Editing a minibinder against an FeS-binding protein

The target was an FeS-binding protein, or possibly one domain of it, and the binder was a 94-residue minibinder. The site combined an exposed strand edge, a neighbouring hydrophobic patch, and a short helix with its flanking loops. All structures and outcomes here are model predictions, with no experimental testing behind them.

Target sequence: MASLKVHITFPEEKIREPIIYQIGKDYKLITNIRRADVTEKTGWVDLELTGEPAEIERAVEDLKKKGVKVDPIERNIIE

Starting binder: QQEDFQEFIAEFVREAAEEAIEENPEYSEELKEKGFKIEPEEDEDDKNKVRVRLRFGGQRMEMNVTLKSEKQKDAARALLKQFIYSMFLNALRQ

The two are predicted to dock like this:
Amino acid sequence: MASLKVHITFPEEKIREPIIYQIGKDYKLITNIRRADVTEKTGWVDLELTGEPAEIERAVEDLKKKGVKVDPIERNIIE
Amino acid sequence: QQEDFQEFIAEFVREAAEEAIEENPEYSEELKEKGFKIEPEEDEDDKNKVRVRLRFGGQRMEMNVTLKSEKQKDAARALLKQFIYSMFLNALRQ
Repeated sequence: MASLKVHITFPEEKIREPIIYQIGKDYKLITNIRRADVTEKTGWVDLELTGEPAEIERAVEDLKKKGVKVDPIERNIIE
Repeated sequence: QQEDFQEFIAEFVREAAEEAIEENPEYSEELKEKGFKIEPEEDEDDKNKVRVRLRFGGQRMEMNVTLKSEKQKDAARALLKQFIYSMFLNALRQ
């Protein structure tokens, strides 16, 4: 089990797609949103992904492929 | 104008949350019982911004909602609702 905190920025063309919700449904991870910012043109979230390291890696790659900017904040090993 | 528009944003956030609950009825009774709570607060410095604290069970989310006009609220609604949906999903997974 591991935890990865990422800062995700939504470009204007992606603010209408439920990308974070899709990740939560498609992967065996806890997708905790701690803080968010919402505007009519953009948004960001500080997202914590908790689960198996391989699942986290797959979700991060999927986020990038879906067109959002993903910046790592912090990685922790959960015993 | 300032009070009116920030009040519009706060009400918009409440409406978006209610829509999220109604669209996902499997969460609604448990969410009410576990204490889903929305606390919007007007930003003293930015008349176009409202700070929102959301709580559900043991989860907490802090969110800023900033709108330039009423015409562009649909995009903000989509972001708001997906963040709220994600909070609901996490609560069920515990």

At the start, the binder's third strand paired with the backbone of target Arg34, Ala36 and Val38. Its third helix lay across the hydrophobic patch and reached toward target Tyr21 and Thr31. Each variant was built on, and compared with, the best design so far, called the baseline. Edits always refer to binder positions.

1. V65L+L80M: once both were in the sequence, predicted affinity was much lower. Leu65, on the binder's third strand, packed against target Val38, which the valine had only grazed. In the third helix, however, Met80 lost leucine's hold on that same residue, as did binder Phe83. The packing around Val38 may have been upset, though neither edit could be blamed alone.

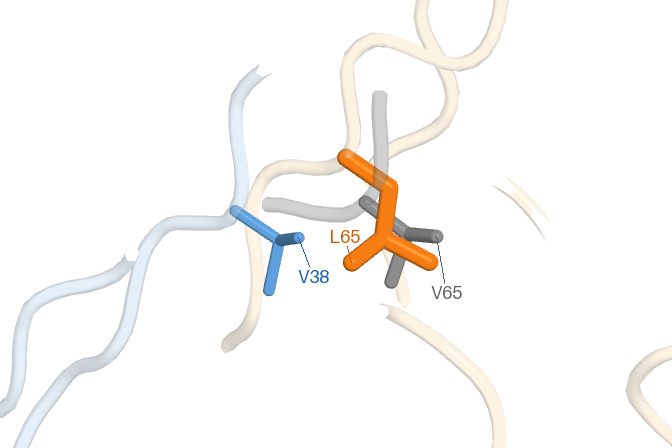
V65L beside target Val38, with the old side chain gray, the new one orange and target residues blue. The close-ups each come from a single predicted structure, whose polar contacts are dashed; the text goes by what most predictions agree on, which may be fewer bonds.

2. F83V, introduced into the baseline, produced a predicted loss in binding. From the third helix, the phenylalanine had spanned target Phe10, Ile33, Ala36, Val38 and Val45, while valine reached only Ile33. It was probably too short to fill this hydrophobic patch, and small gains nearby did not compensate.

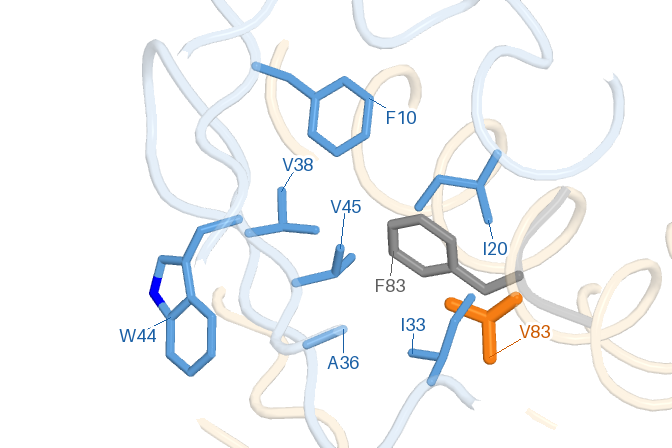
F83V with target Phe10, Ile33, Ala36, Val38 and Val45.

3. N24H came out as affinity-enhancing in the model. The asparagine, in a binder loop, had hardly reached target Tyr21. Histidine packed against it, and binder Tyr27 gained a hydrogen bond to it as well. A flat imidazole ring plausibly made a better partner for the tyrosine than a small amide. This variant became the baseline.

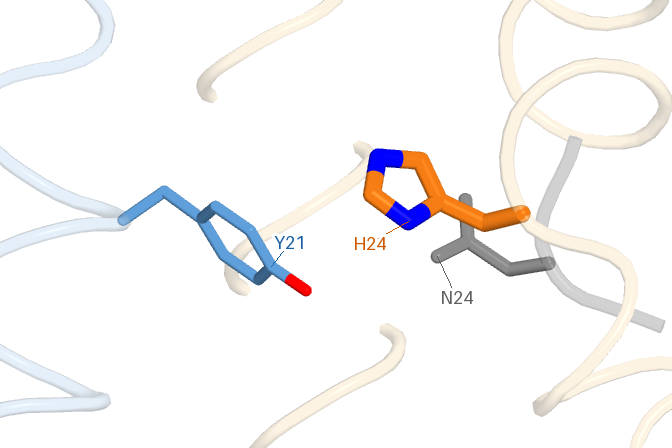
N24H beside target Tyr21.

4. With L79F in place, computed affinity was lower. The new ring in the third helix kept leucine's contacts with target Phe10, Ile15 and Val38 and added Gly43. Around it, binder Phe83 lost target Phe10, binder Gln82 lost its hydrogen bond to the target's Glu17 backbone, and binder Lys68 lost a backbone bond to target Glu40. The extra bulk seemed to come at its neighbours' expense.

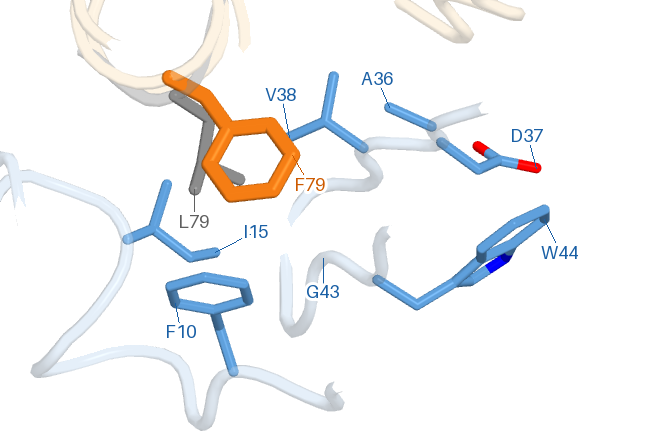
L79F with target Phe10, Ile15, Val38 and Gly43.

5. Y85L+N90T produced a predicted gain in binding. Both third-helix positions kept their partners: Leu85 packed on target Tyr21, and Thr90 hydrogen-bonded to the backbone of target Thr31. The additions came elsewhere, including binder Tyr27 packing on target Tyr21 and binder Arg93 on target Ile30. The smaller leucine may have made room for Tyr27, but the credit belonged to the pair, and both edits were carried forward.

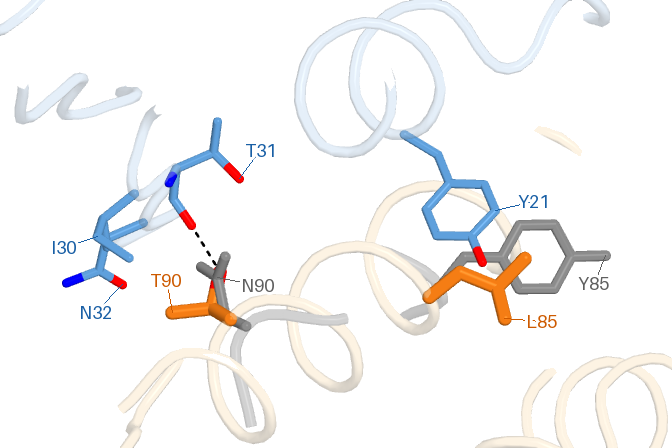
Y85L+N90T with target Tyr21, Ile30, Thr31 and Asn32.

6. L79F, tried on this updated baseline, was modelled as roughly affinity-neutral. The ring again added target Gly43, and again cost binder Gln82 its bond to target Glu17 and binder Phe83 its contact with target Phe10. This time the Lys68 bond was not among the losses, which might explain the milder result. Phenylalanine offered no advantage in either setting, so leucine stayed.

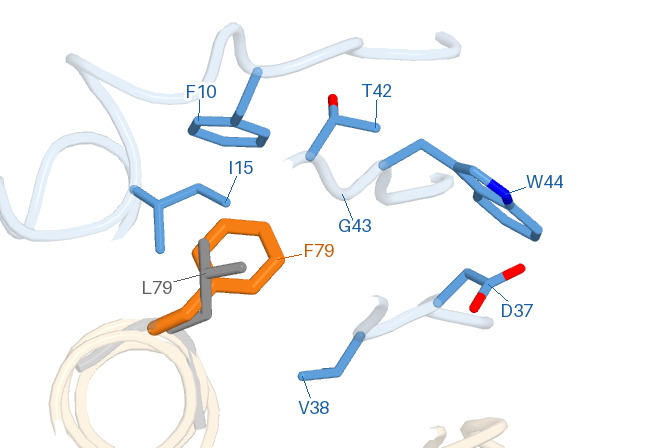
L79F with target Phe10, Ile15, Val38, Thr42 and Gly43.

7. Once L89K went in, expected affinity was much lower. Like the leucine, this third-helix lysine packed on target Tyr21, Gly24 and Lys25. It also hydrogen-bonded to the Gly24 backbone, while binder Arg93 lost its own bond there. So one hydrogen bond merely replaced another, and a positive charge now sat beside target Lys25, probably a poor substitute for a nonpolar side chain.

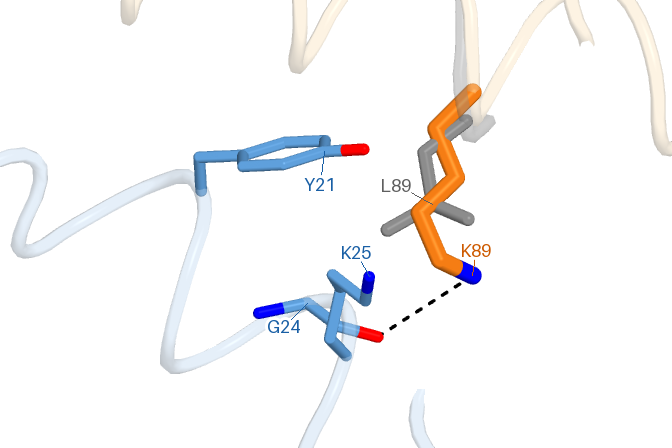
L89K with target Tyr21, Gly24 and Lys25.

8. A76I+L85M, both in the third helix, caused a large predicted loss in binding. Ile76 packed on target Val38 and Thr39, which alanine had only brushed, and Met85 still touched target Tyr21. Binder Tyr27 stopped packing on Tyr21, however, and binder Arg93 left target Ile30. Isoleucine may have crowded a tight spot, or methionine may have disturbed the group around Tyr21; this variant could not separate the two.

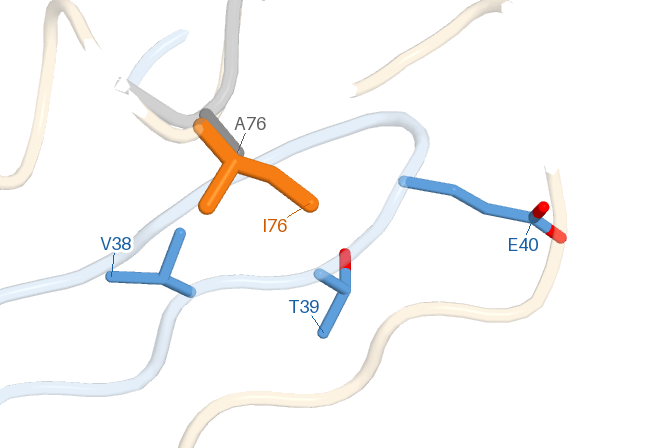
A76I with target Val38, Thr39 and Glu40.

9. S86W was strongly affinity-reducing in the prediction. In this baseline the serine, on the third helix, made only light contact with the target. Tryptophan packed on target Ile20, Thr31, Ile33 and Leu47 and hydrogen-bonded to Thr31, but binder Tyr27 lost both its packing and its hydrogen bond with target Tyr21. Accommodating the indole likely shifted the binder, costing more than the added contacts were worth.

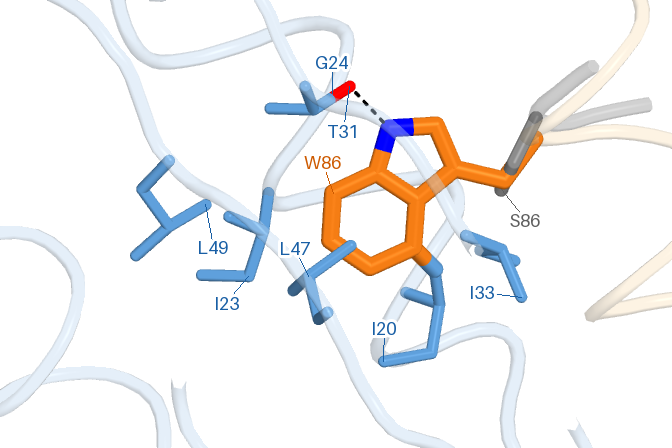
S86W with target Ile20, Thr31, Ile33 and Leu47.

10. With Y27I in the sequence, modelled affinity fell sharply. The tyrosine, on the binder's second helix, had both packed on and hydrogen-bonded to target Tyr21, whereas isoleucine made no lasting contact with the target. Binder Glu26 picked up a hydrogen bond to Tyr21, but that did not rescue the variant. The reach of the ring and its hydroxyl both seemed useful here.

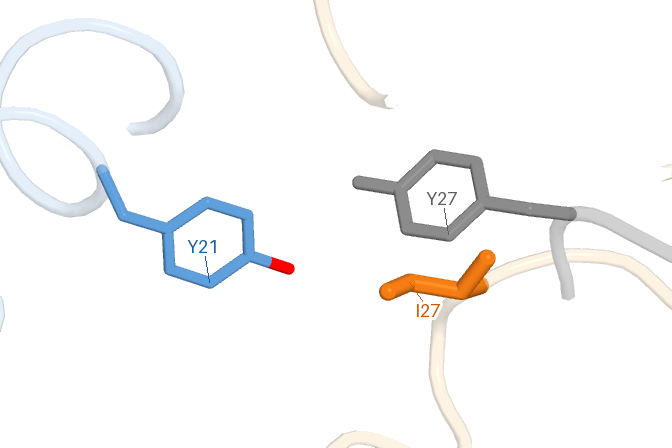
Y27I beside target Tyr21.

11. Adding Y27H+L89I to the baseline produced a large computed loss in binding. Histidine, though aromatic and able to hydrogen-bond, also failed to hold target Tyr21, perhaps because it is shorter than tyrosine. Ile89 kept Tyr21 but gave up leucine's contacts with target Gly24 and Lys25. Either edit could have contributed.

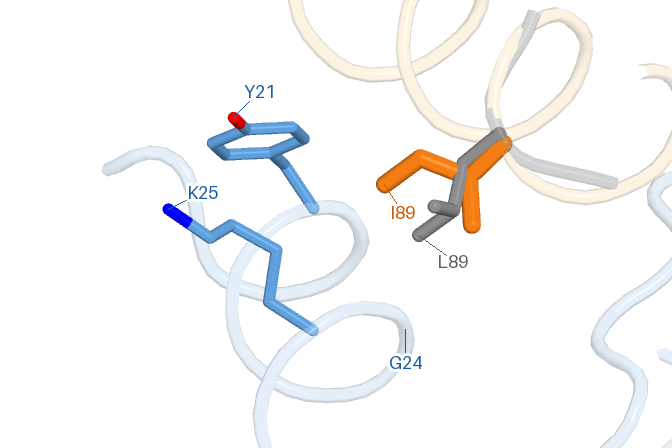
L89I with target Tyr21, Gly24 and Lys25.

12. Q59N+Q82K was predicted to reduce affinity severely. Binder Gln59, on the third strand, had only skimmed target Asn32, while binder Gln82, on the third helix, had hydrogen-bonded to the backbone of target Glu17, Ile19 and Ile20 and packed on Pro18 and Ile20. The variant gave no reliable bound arrangement, so its contacts could not be read. Q82K was the likelier cause, since an amide can both donate and accept hydrogen bonds and lysine only donates, but it was never tested alone.

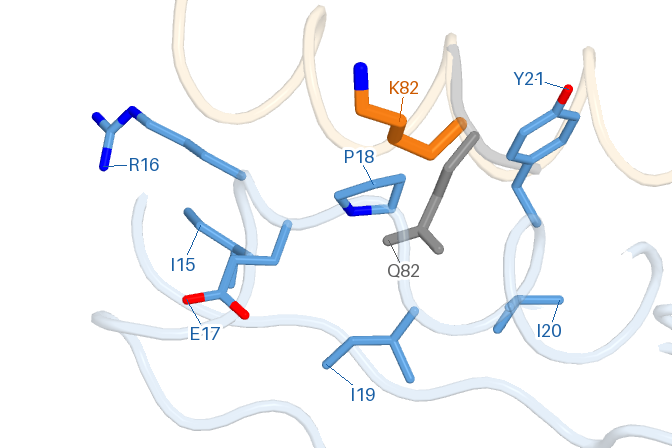
Q82K with target Glu17, Pro18, Ile19 and Ile20.

13. Once N64W was in, predicted affinity was essentially unchanged. This strand position kept its backbone hydrogen bonds to target Ala36 and Val38, and the indole added packing on target Arg35 and Trp44. The position apparently worked mainly through its main chain, and the asparagine was retained.

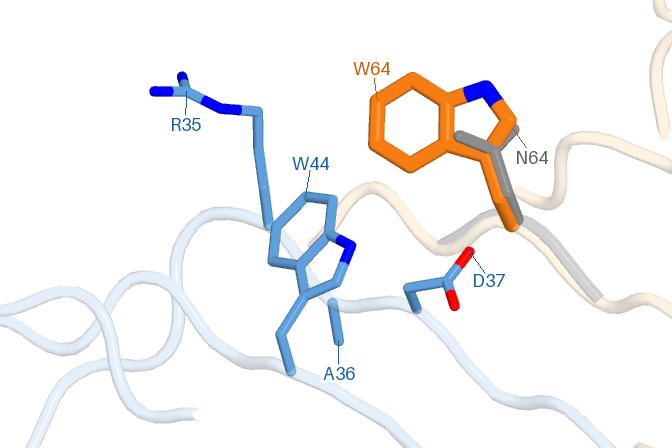
N64W with target Arg35, Ala36, Asp37 and Trp44.

14. L67K, in the loop after the third strand, produced a modelled loss in binding. Leucine had lightly touched target Glu40, and lysine, despite its complementary charge, formed no salt bridge or other stable contact. Binder Leu80 also lost target Val38, and binder Arg93 lost target Leu29 and Ile30. The leucine may have helped support the binder's own structure, though the contacts did not establish that.

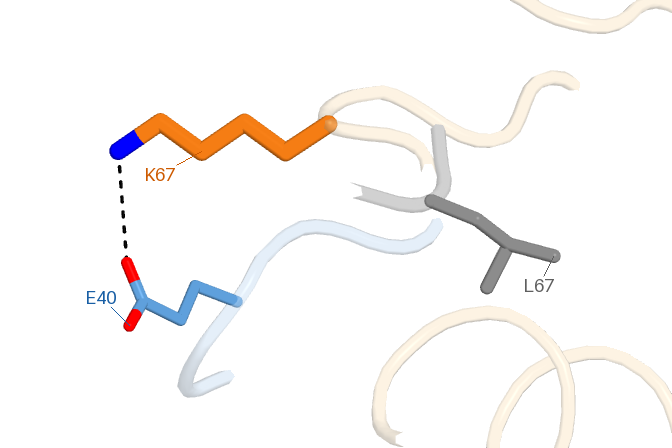
L67K beside target Glu40.

15. F83L registered as about affinity-neutral in the model. Leucine kept target Ile33 and Val45 but gave up Phe10, Ala36 and Val38. Valine at this position had missed Val45 and fared worse, which suggested that reaching deep enough into the patch mattered more than having an aromatic ring. The baseline kept phenylalanine.

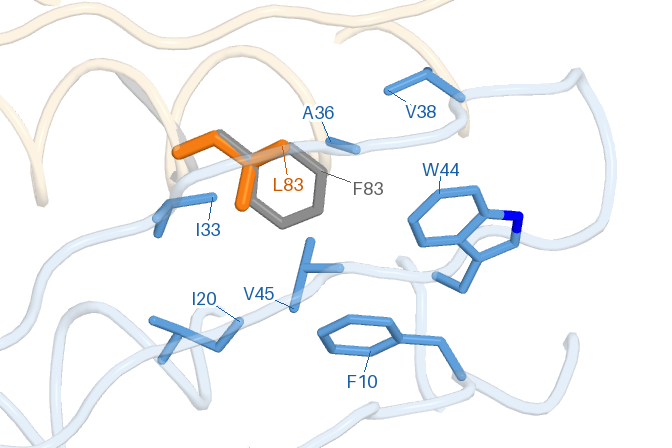
F83L with target Phe10, Ile33, Ala36, Val38 and Val45.

16. With M63V in the sequence, predicted affinity was higher. On the third strand, valine kept methionine's contact with target Ala36 and lost the one with Val38. Binder Leu67 now packed on target Glu40, while binder Gln72 no longer did. These shifts did not clearly explain the gain, but beta-branched valine favors strands and may have steadied the pairing edge. The edit was kept.

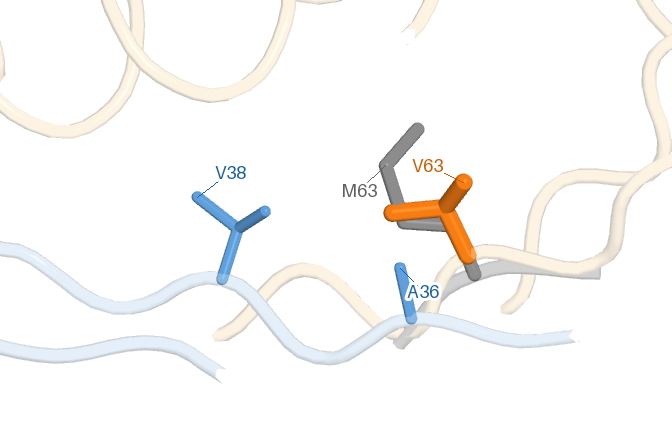
M63V with target Ala36 and Val38.

That variant was the best overall. It carried N24H+M63V+Y85L+N90T, had a confidently modelled interface, and was predicted to bind far better than the starting design.

Final binder: QQEDFQEFIAEFVREAAEEAIEEHPEYSEELKEKGFKIEPEEDEDDKNKVRVRLRFGGQRMEVNVTLKSEKQKDAARALLKQFILSMFLTALRQ

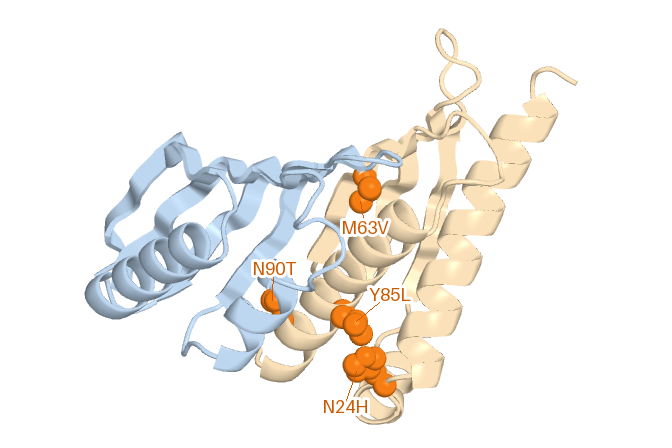
The final complex, with the target pale blue, the binder pale orange and the side chains that differ from the start as orange spheres.

For this target, the predictions favored a binder strand paired through Glu62, Asn64 and Thr66 with the target's Arg34 to Val38 edge, with valine at binder position 63. The hydrophobic patch suited leucine at binder position 79 and phenylalanine or leucine at 83. Binder Gln82 and Thr90 supplied hydrogen bonds to the target backbone along the helix and looked worth preserving. Target Tyr21 was best surrounded by the rings of binder His24 and Tyr27 and the nonpolar side chains of binder Leu85 and Leu89.

The predictions argued against a side chain as short as valine at binder position 83, tryptophan in place of the small Ser86, lysine at 67 or 89, and losing the tyrosine at 27. Extra bulk at 64 or 79 brought no benefit. Overall, they favored modest side chains that fitted alongside the existing interactions over large ones that added contacts while displacing their neighbours.